Student: The target is a bacterial hydrolase: MSTALIIVDIQNDYFKNGRMELVNPDKAATNAAKVLDWFRQNNKENIFHVQHIAADPALGFFLPDTKGAEIHETVQPLENEIMIIKHFPNSFLETDLESKLKEKGITKVIVVGMMTHMCIDATVRAAVDLGYETTLIEDACATRDMSYEGKTVTAEQVHYAFVSALNGMYCDVKSTEDFLQQN

The starting minibinder is: TEMDALEAEIRRELVAAGSREDAIVISQRKLPKTQALLAKLEAQGDGKPQTELDIRRAREAIRYAHWLMQ

Where do they meet?

Tutor: Mostly at target loops around Arg19 and the stretch from Asp56 to Thr66, which includes a short helix. All structures and outcomes here are computed, not measured. Mutations are in the binder, and the partners they touch are in the target. Each mutant builds on the working design, the best so far.

Student: Take alanine 65 to tryptophan with leucine 68 to tyrosine, in helix 3. Ala65 grazes Ala58; Leu68 touches Gly60. Is predicted binding increased, decreased or unchanged?

Tutor: About unchanged, so neither is kept. Trp65 rests on Ala58, while Tyr68 hydrogen-bonds to Arg19's backbone and touches Met20 and Leu59 through Phe61. These added contacts bring no evident advantage.

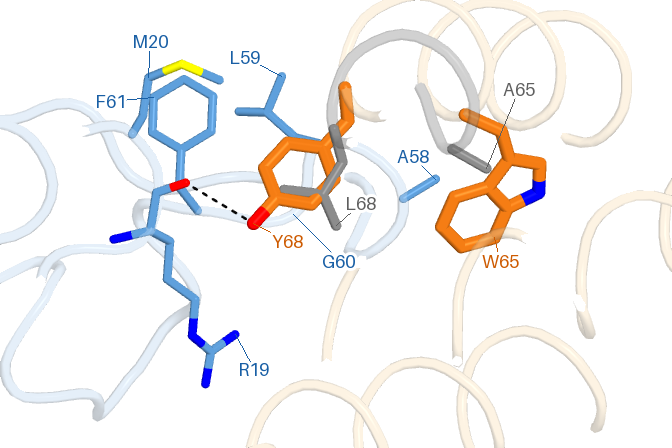
Alanine 65 to tryptophan and leucine 68 to tyrosine near target Arg19, Ala58 and Phe61, with old side chains gray, new ones orange and target residues blue. In every panel, a dashed line is a polar contact in that particular model; the discussion ignores those that don't recur across predictions.

Student: Arginine 20 to lysine, in helix 2, with leucine 68 to alanine? Arg20 lies against Arg19 and hydrogen-bonds to its backbone; Leu68 meets Gly60. Gain, loss or neutral?

Tutor: A large predicted loss, with no reliable pose. Losing either arginine's branched hydrogen-bonding group or leucine's bulk could be responsible.

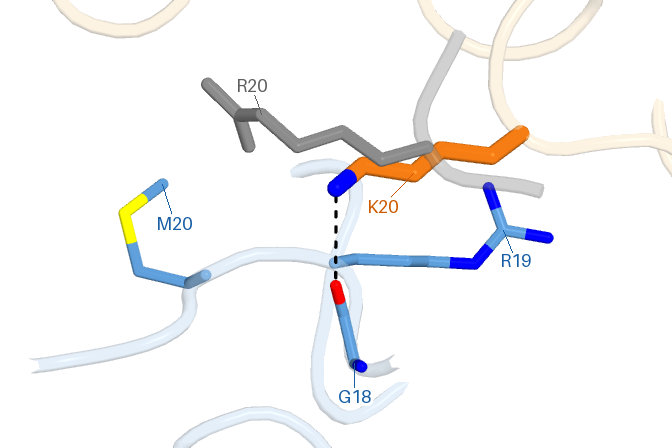
Arginine 20 to lysine near target Arg19 and Met20.

Student: Valine 15 to methionine, in helix 1, where valine touches Leu63 and Thr66: better, worse or the same?

Tutor: Predicted worse. Its placement is uncertain, so contacts cannot say why.

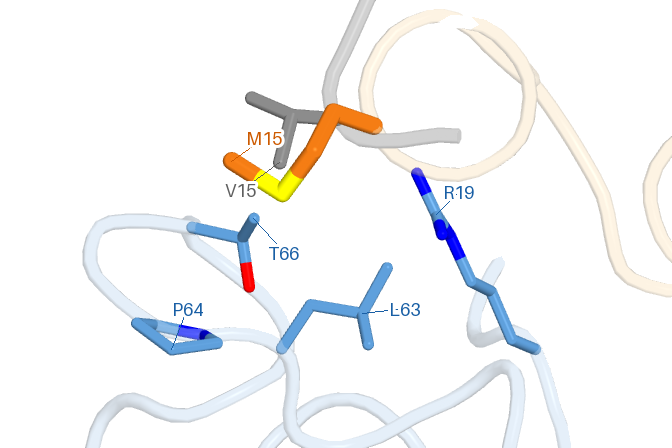
Valine 15 to methionine near target Leu63 and Thr66.

Student: Valine 15 to phenylalanine with arginine 20 to isoleucine alters those same partners of Leu63, Thr66 and Arg19. Does it retain, exceed or fall short of the working design's binding?

Tutor: It is predicted to fall far short, without a dependable pose. Isoleucine's side chain cannot hydrogen-bond, though phenylalanine's bulk may also matter.

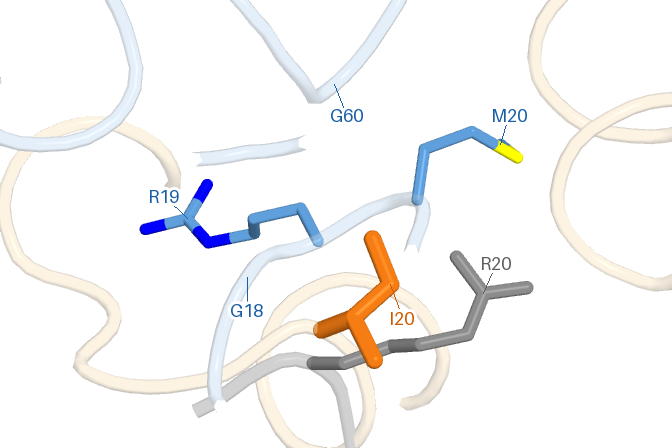
Arginine 20 to isoleucine, overlaid on the working design's pose, near target Arg19.

Student: Does isoleucine 10 to threonine reduce affinity? This helix 1 residue only brushes Pro57 and Ala58.

Tutor: Yes, predicted affinity drops sharply, and the pose is unresolved. Such light contacts hardly explain it; perhaps isoleucine supports the binder's fold.

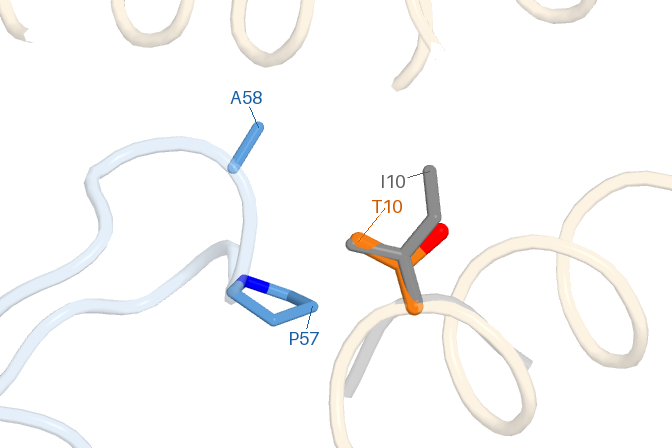
Isoleucine 10 to threonine near target Pro57 and Ala58.

Student: Leucine 14 to aspartate, in helix 1? Leucine touches Ala58 and has a backbone hydrogen bond with Arg19. Enhancing, neutral or detrimental?

Tutor: Strongly detrimental in the prediction, with no trustworthy pose. Burying a charge beside Ala58 may be costly.

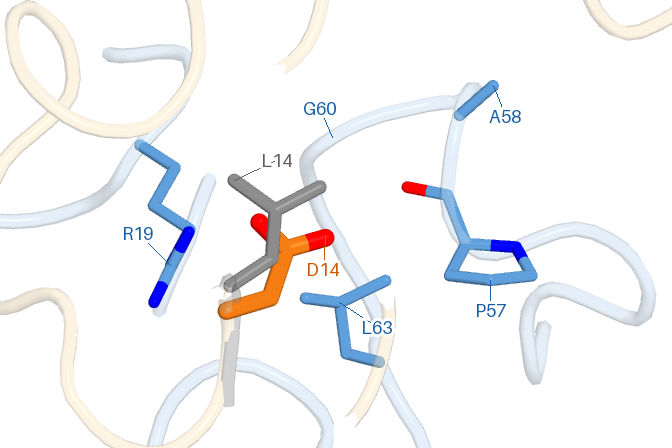
Leucine 14 to aspartate near target Arg19 and Ala58.

Student: Glutamate 7 to tyrosine with glutamine 70 to glutamate? Glu7, in helix 1, touches Pro57 near the similarly charged Asp56; terminal Gln70 grazes Arg144. Is binding increased, decreased or unchanged?

Tutor: Predicted binding is greatly decreased. The charge changes look favorable, and there is no credible pose to explain the loss.

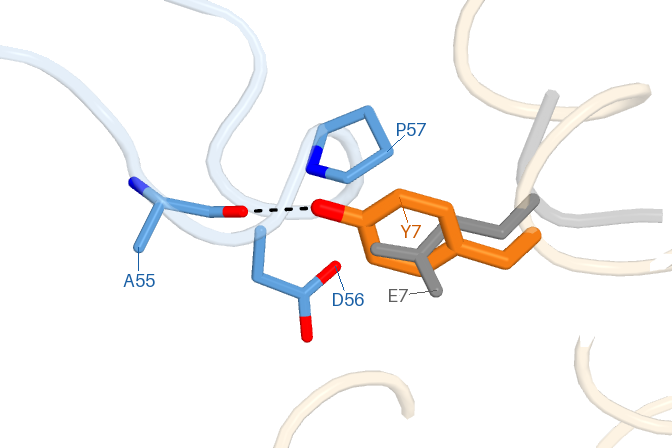
Glutamate 7 to tyrosine near target Asp56 and Pro57.

Student: Glutamate 7 to aspartate with arginine 11 to methionine? Both original helix 1 residues touch Pro57, and Arg11 also reaches Pro64. Gain, loss or neutral?

Tutor: A predicted loss, with uncertain placement. Either shorter side chain might cover Pro57 less well.

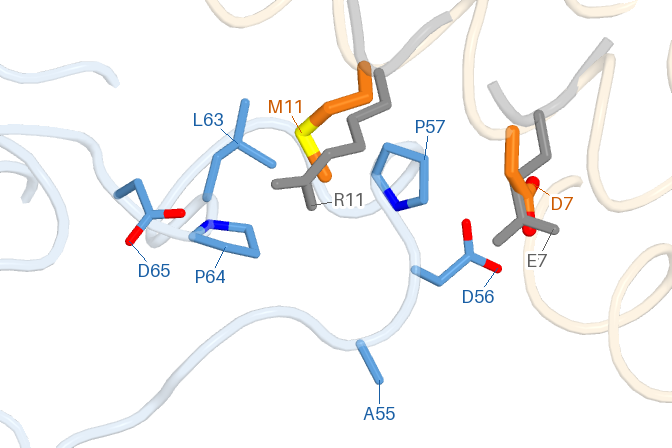
Glutamate 7 to aspartate and arginine 11 to methionine near target Pro57 and Pro64.

Student: Arginine 11 to lysine with arginine 20 to valine changes the partners of those prolines and Arg19. Better, worse or the same?

Tutor: Predicted far worse, with no clear pose. Losing Arg20's hydrogen bond is a plausible cause, but lysine may contribute.

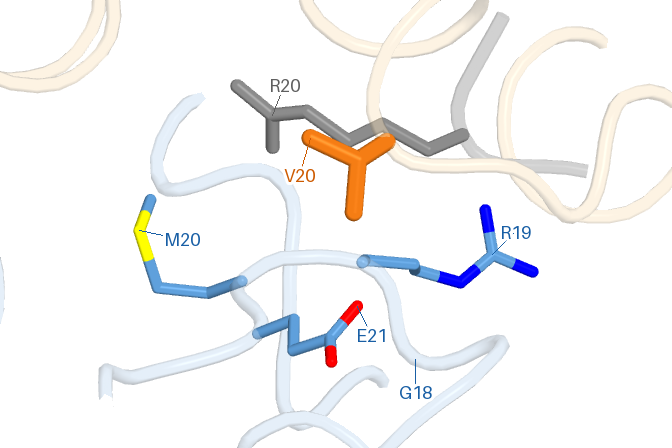
Arginine 20 to valine near target Arg19 and Met20.

Student: Does arginine 11 to valine alone, beside Pro57 and Pro64, retain, exceed or fall short of the working design's binding?

Tutor: It falls short in the prediction. The pose is doubtful, but valine may be too short to span both prolines.

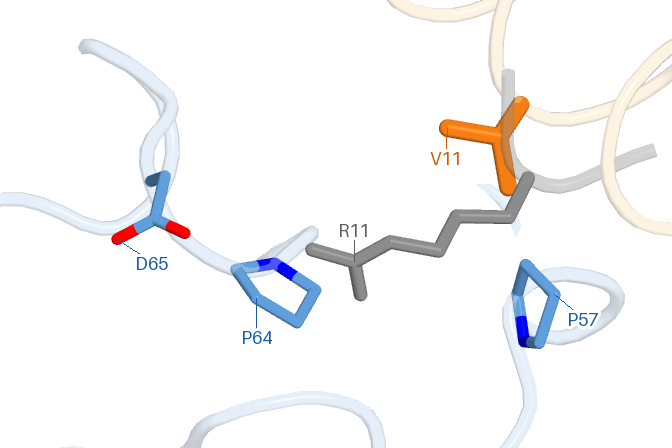
Arginine 11 to valine near target Pro57 and Pro64.

Student: Does leucine 14 to histidine, where leucine meets Ala58 and Arg19, reduce affinity?

Tutor: No, predicted affinity rises greatly, and this becomes the working design. His14 keeps the backbone bond with Arg19 and settles against Gly60. Binder Ile10 now presses on Ala58, and Arg11 bonds to Pro64's backbone. Binder Val15 loosens from Leu63 and Thr66 and gains a backbone bond with Arg19, while binder Ala17 loses its own. A flat, usually neutral polar ring may suit this exposed backbone better than leucine or charged aspartate.

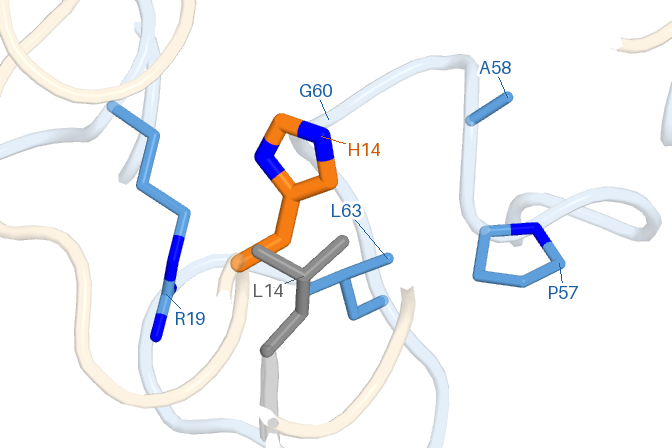
Leucine 14 to histidine near target Arg19 and Gly60.

Student: Arginine 11 to tyrosine with serine 19 to asparagine? Arg11 touches Pro57 and bonds to Pro64; Ser19, in a binder loop, skims target Gly18 and Arg19. Enhancing, neutral or detrimental?

Tutor: Detrimental, as modelled. Tyr11 keeps both contacts and adds Leu63, Asn19 meets Asn17, and binder His14 gains contacts with Arg19 and Leu63. However, binder Val15 and Arg20 lose backbone bonds with Arg19, which may outweigh those additions.

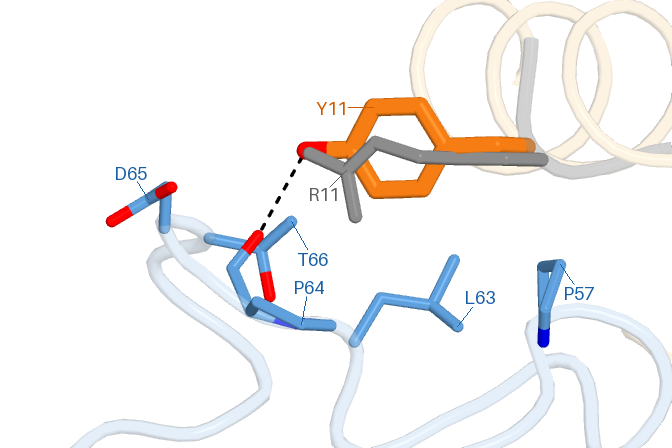
Arginine 11 to tyrosine near target Pro57, Leu63 and Pro64.

Student: Tryptophan 67 to phenylalanine with leucine 68 to phenylalanine, in helix 3? Trp67 contacts Leu59, Phe61, Met115 and Met118; Leu68 now only grazes Met20, Ala58 and Leu59. Is binding increased, decreased or unchanged?

Tutor: Predicted binding is increased, and both are kept. Phe67 trades Met115 for Met20, while Phe68 covers Arg19 and Leu59 through Phe61. The two rings may fit this largely hydrophobic patch better, though their effects are inseparable and helix 1 contacts also shift.

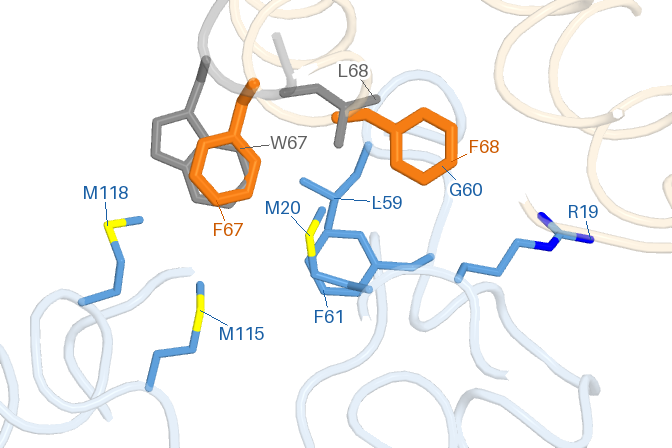
Tryptophan 67 and leucine 68, each to phenylalanine, near target Leu59, Phe61 and Met118.

Student: Valine 15 to isoleucine with alanine 61 to threonine? Val15 now brushes Arg19 and Leu63; Ala61, in helix 3, brushes Asp56 and Ala58. Gain, loss or neutral?

Tutor: Predicted roughly neutral, so neither stays. Ile15 remains peripheral. Thr61 hydrogen-bonds to Asp56 and contacts Ala58, without apparent net benefit.

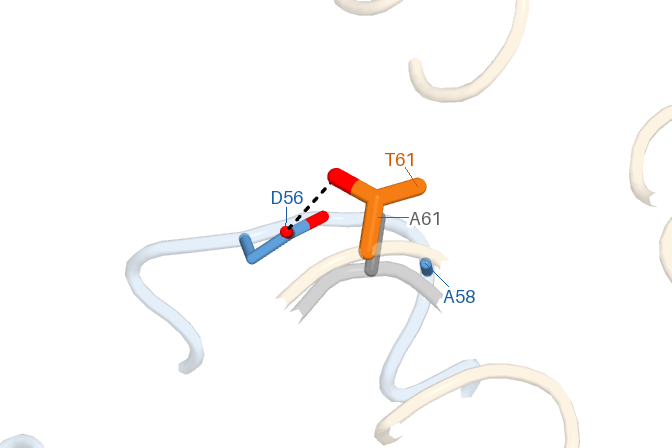
Alanine 61 to threonine near target Asp56 and Ala58.

Student: Arginine 20 to glutamine with alanine 65 to valine? Arg20 still holds Arg19 but sits near the target's positive Arg144; Ala65 grazes Ala58. Better, worse or the same?

Tutor: Predicted far worse, with no convincing pose. Arginine's contacts may outweigh any repulsion, or valine may suit the helix poorly.

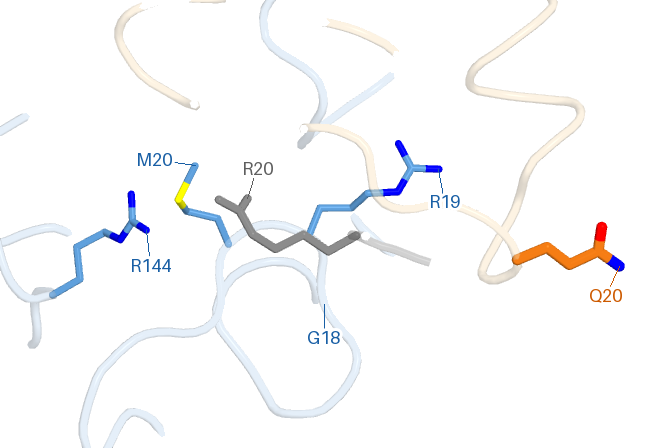
Arginine 20 to glutamine, overlaid on the working design's pose, near target Arg19 and Arg144.

Student: Arginine 11 to tyrosine with tyrosine 64 to asparagine? Arg11 now touches Pro57 and bonds to Ala55's backbone; Tyr64, in helix 3, lies on Asp56, Ala58 and Leu59. Does this retain, exceed or fall short of the working design's binding?

Tutor: It is predicted to exceed it, and both are kept. Tyr11 spans Pro57 and Pro64, bonding to Pro64's backbone. Asn64 hydrogen-bonds to Asp56 while still touching Ala58 and Leu59. An amide may suit that carboxylate better than a ring does. Tyr11 also appears in a losing mutant, so its value may depend on context.

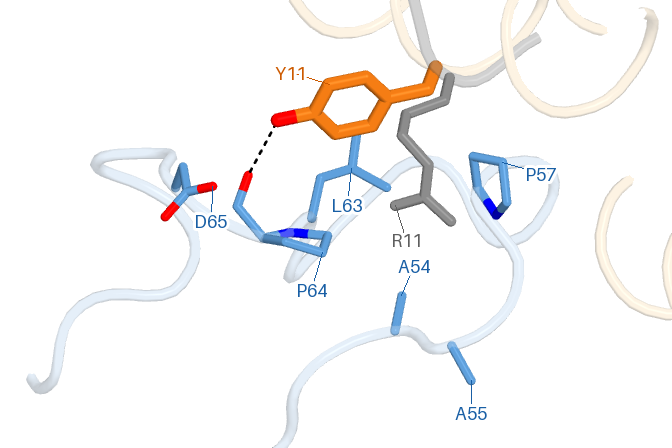
Arginine 11 to tyrosine near target Pro57 and Pro64.

Student: Which design ranks highest overall?

Tutor: The one carrying His14, Phe67, Phe68, Tyr11 and Asn64, predicted far better than the start and with a confidently modelled interface: TEMDALEAEIYREHVAAGSREDAIVISQRKLPKTQALLAKLEAQGDGKPQTELDIRRAREAIRNAHFFMQ

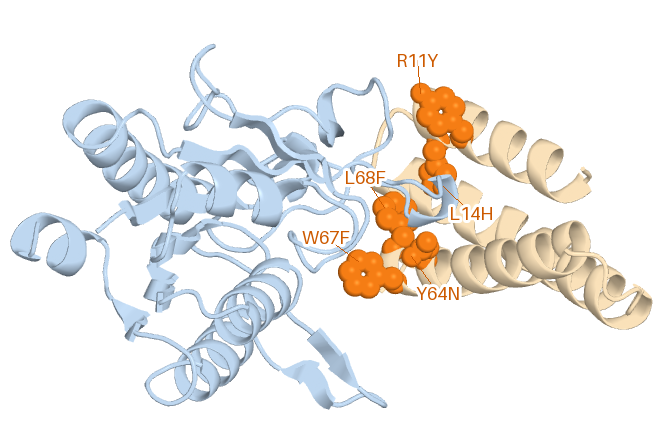
The final complex, with target pale blue, binder pale orange and side chains differing from the start as orange spheres.

Student: What does this target want from a binder?

Tutor: The predictions favor histidine at binder position 14 against target Gly60, the clearest single gain. As pairs, they favor phenylalanines at 67 and 68 on the hydrophobic patch around Phe61, and Tyr11 across the prolines with Asn64 donating a hydrogen bond to Asp56. They also favor keeping Ile10, and Arg20 against target Arg19, although every replacement of Arg20 comes with another mutation.

They argue against aspartate at 14, methionine at 15 and valine at 11, and against assuming that extra contacts alone improve a design.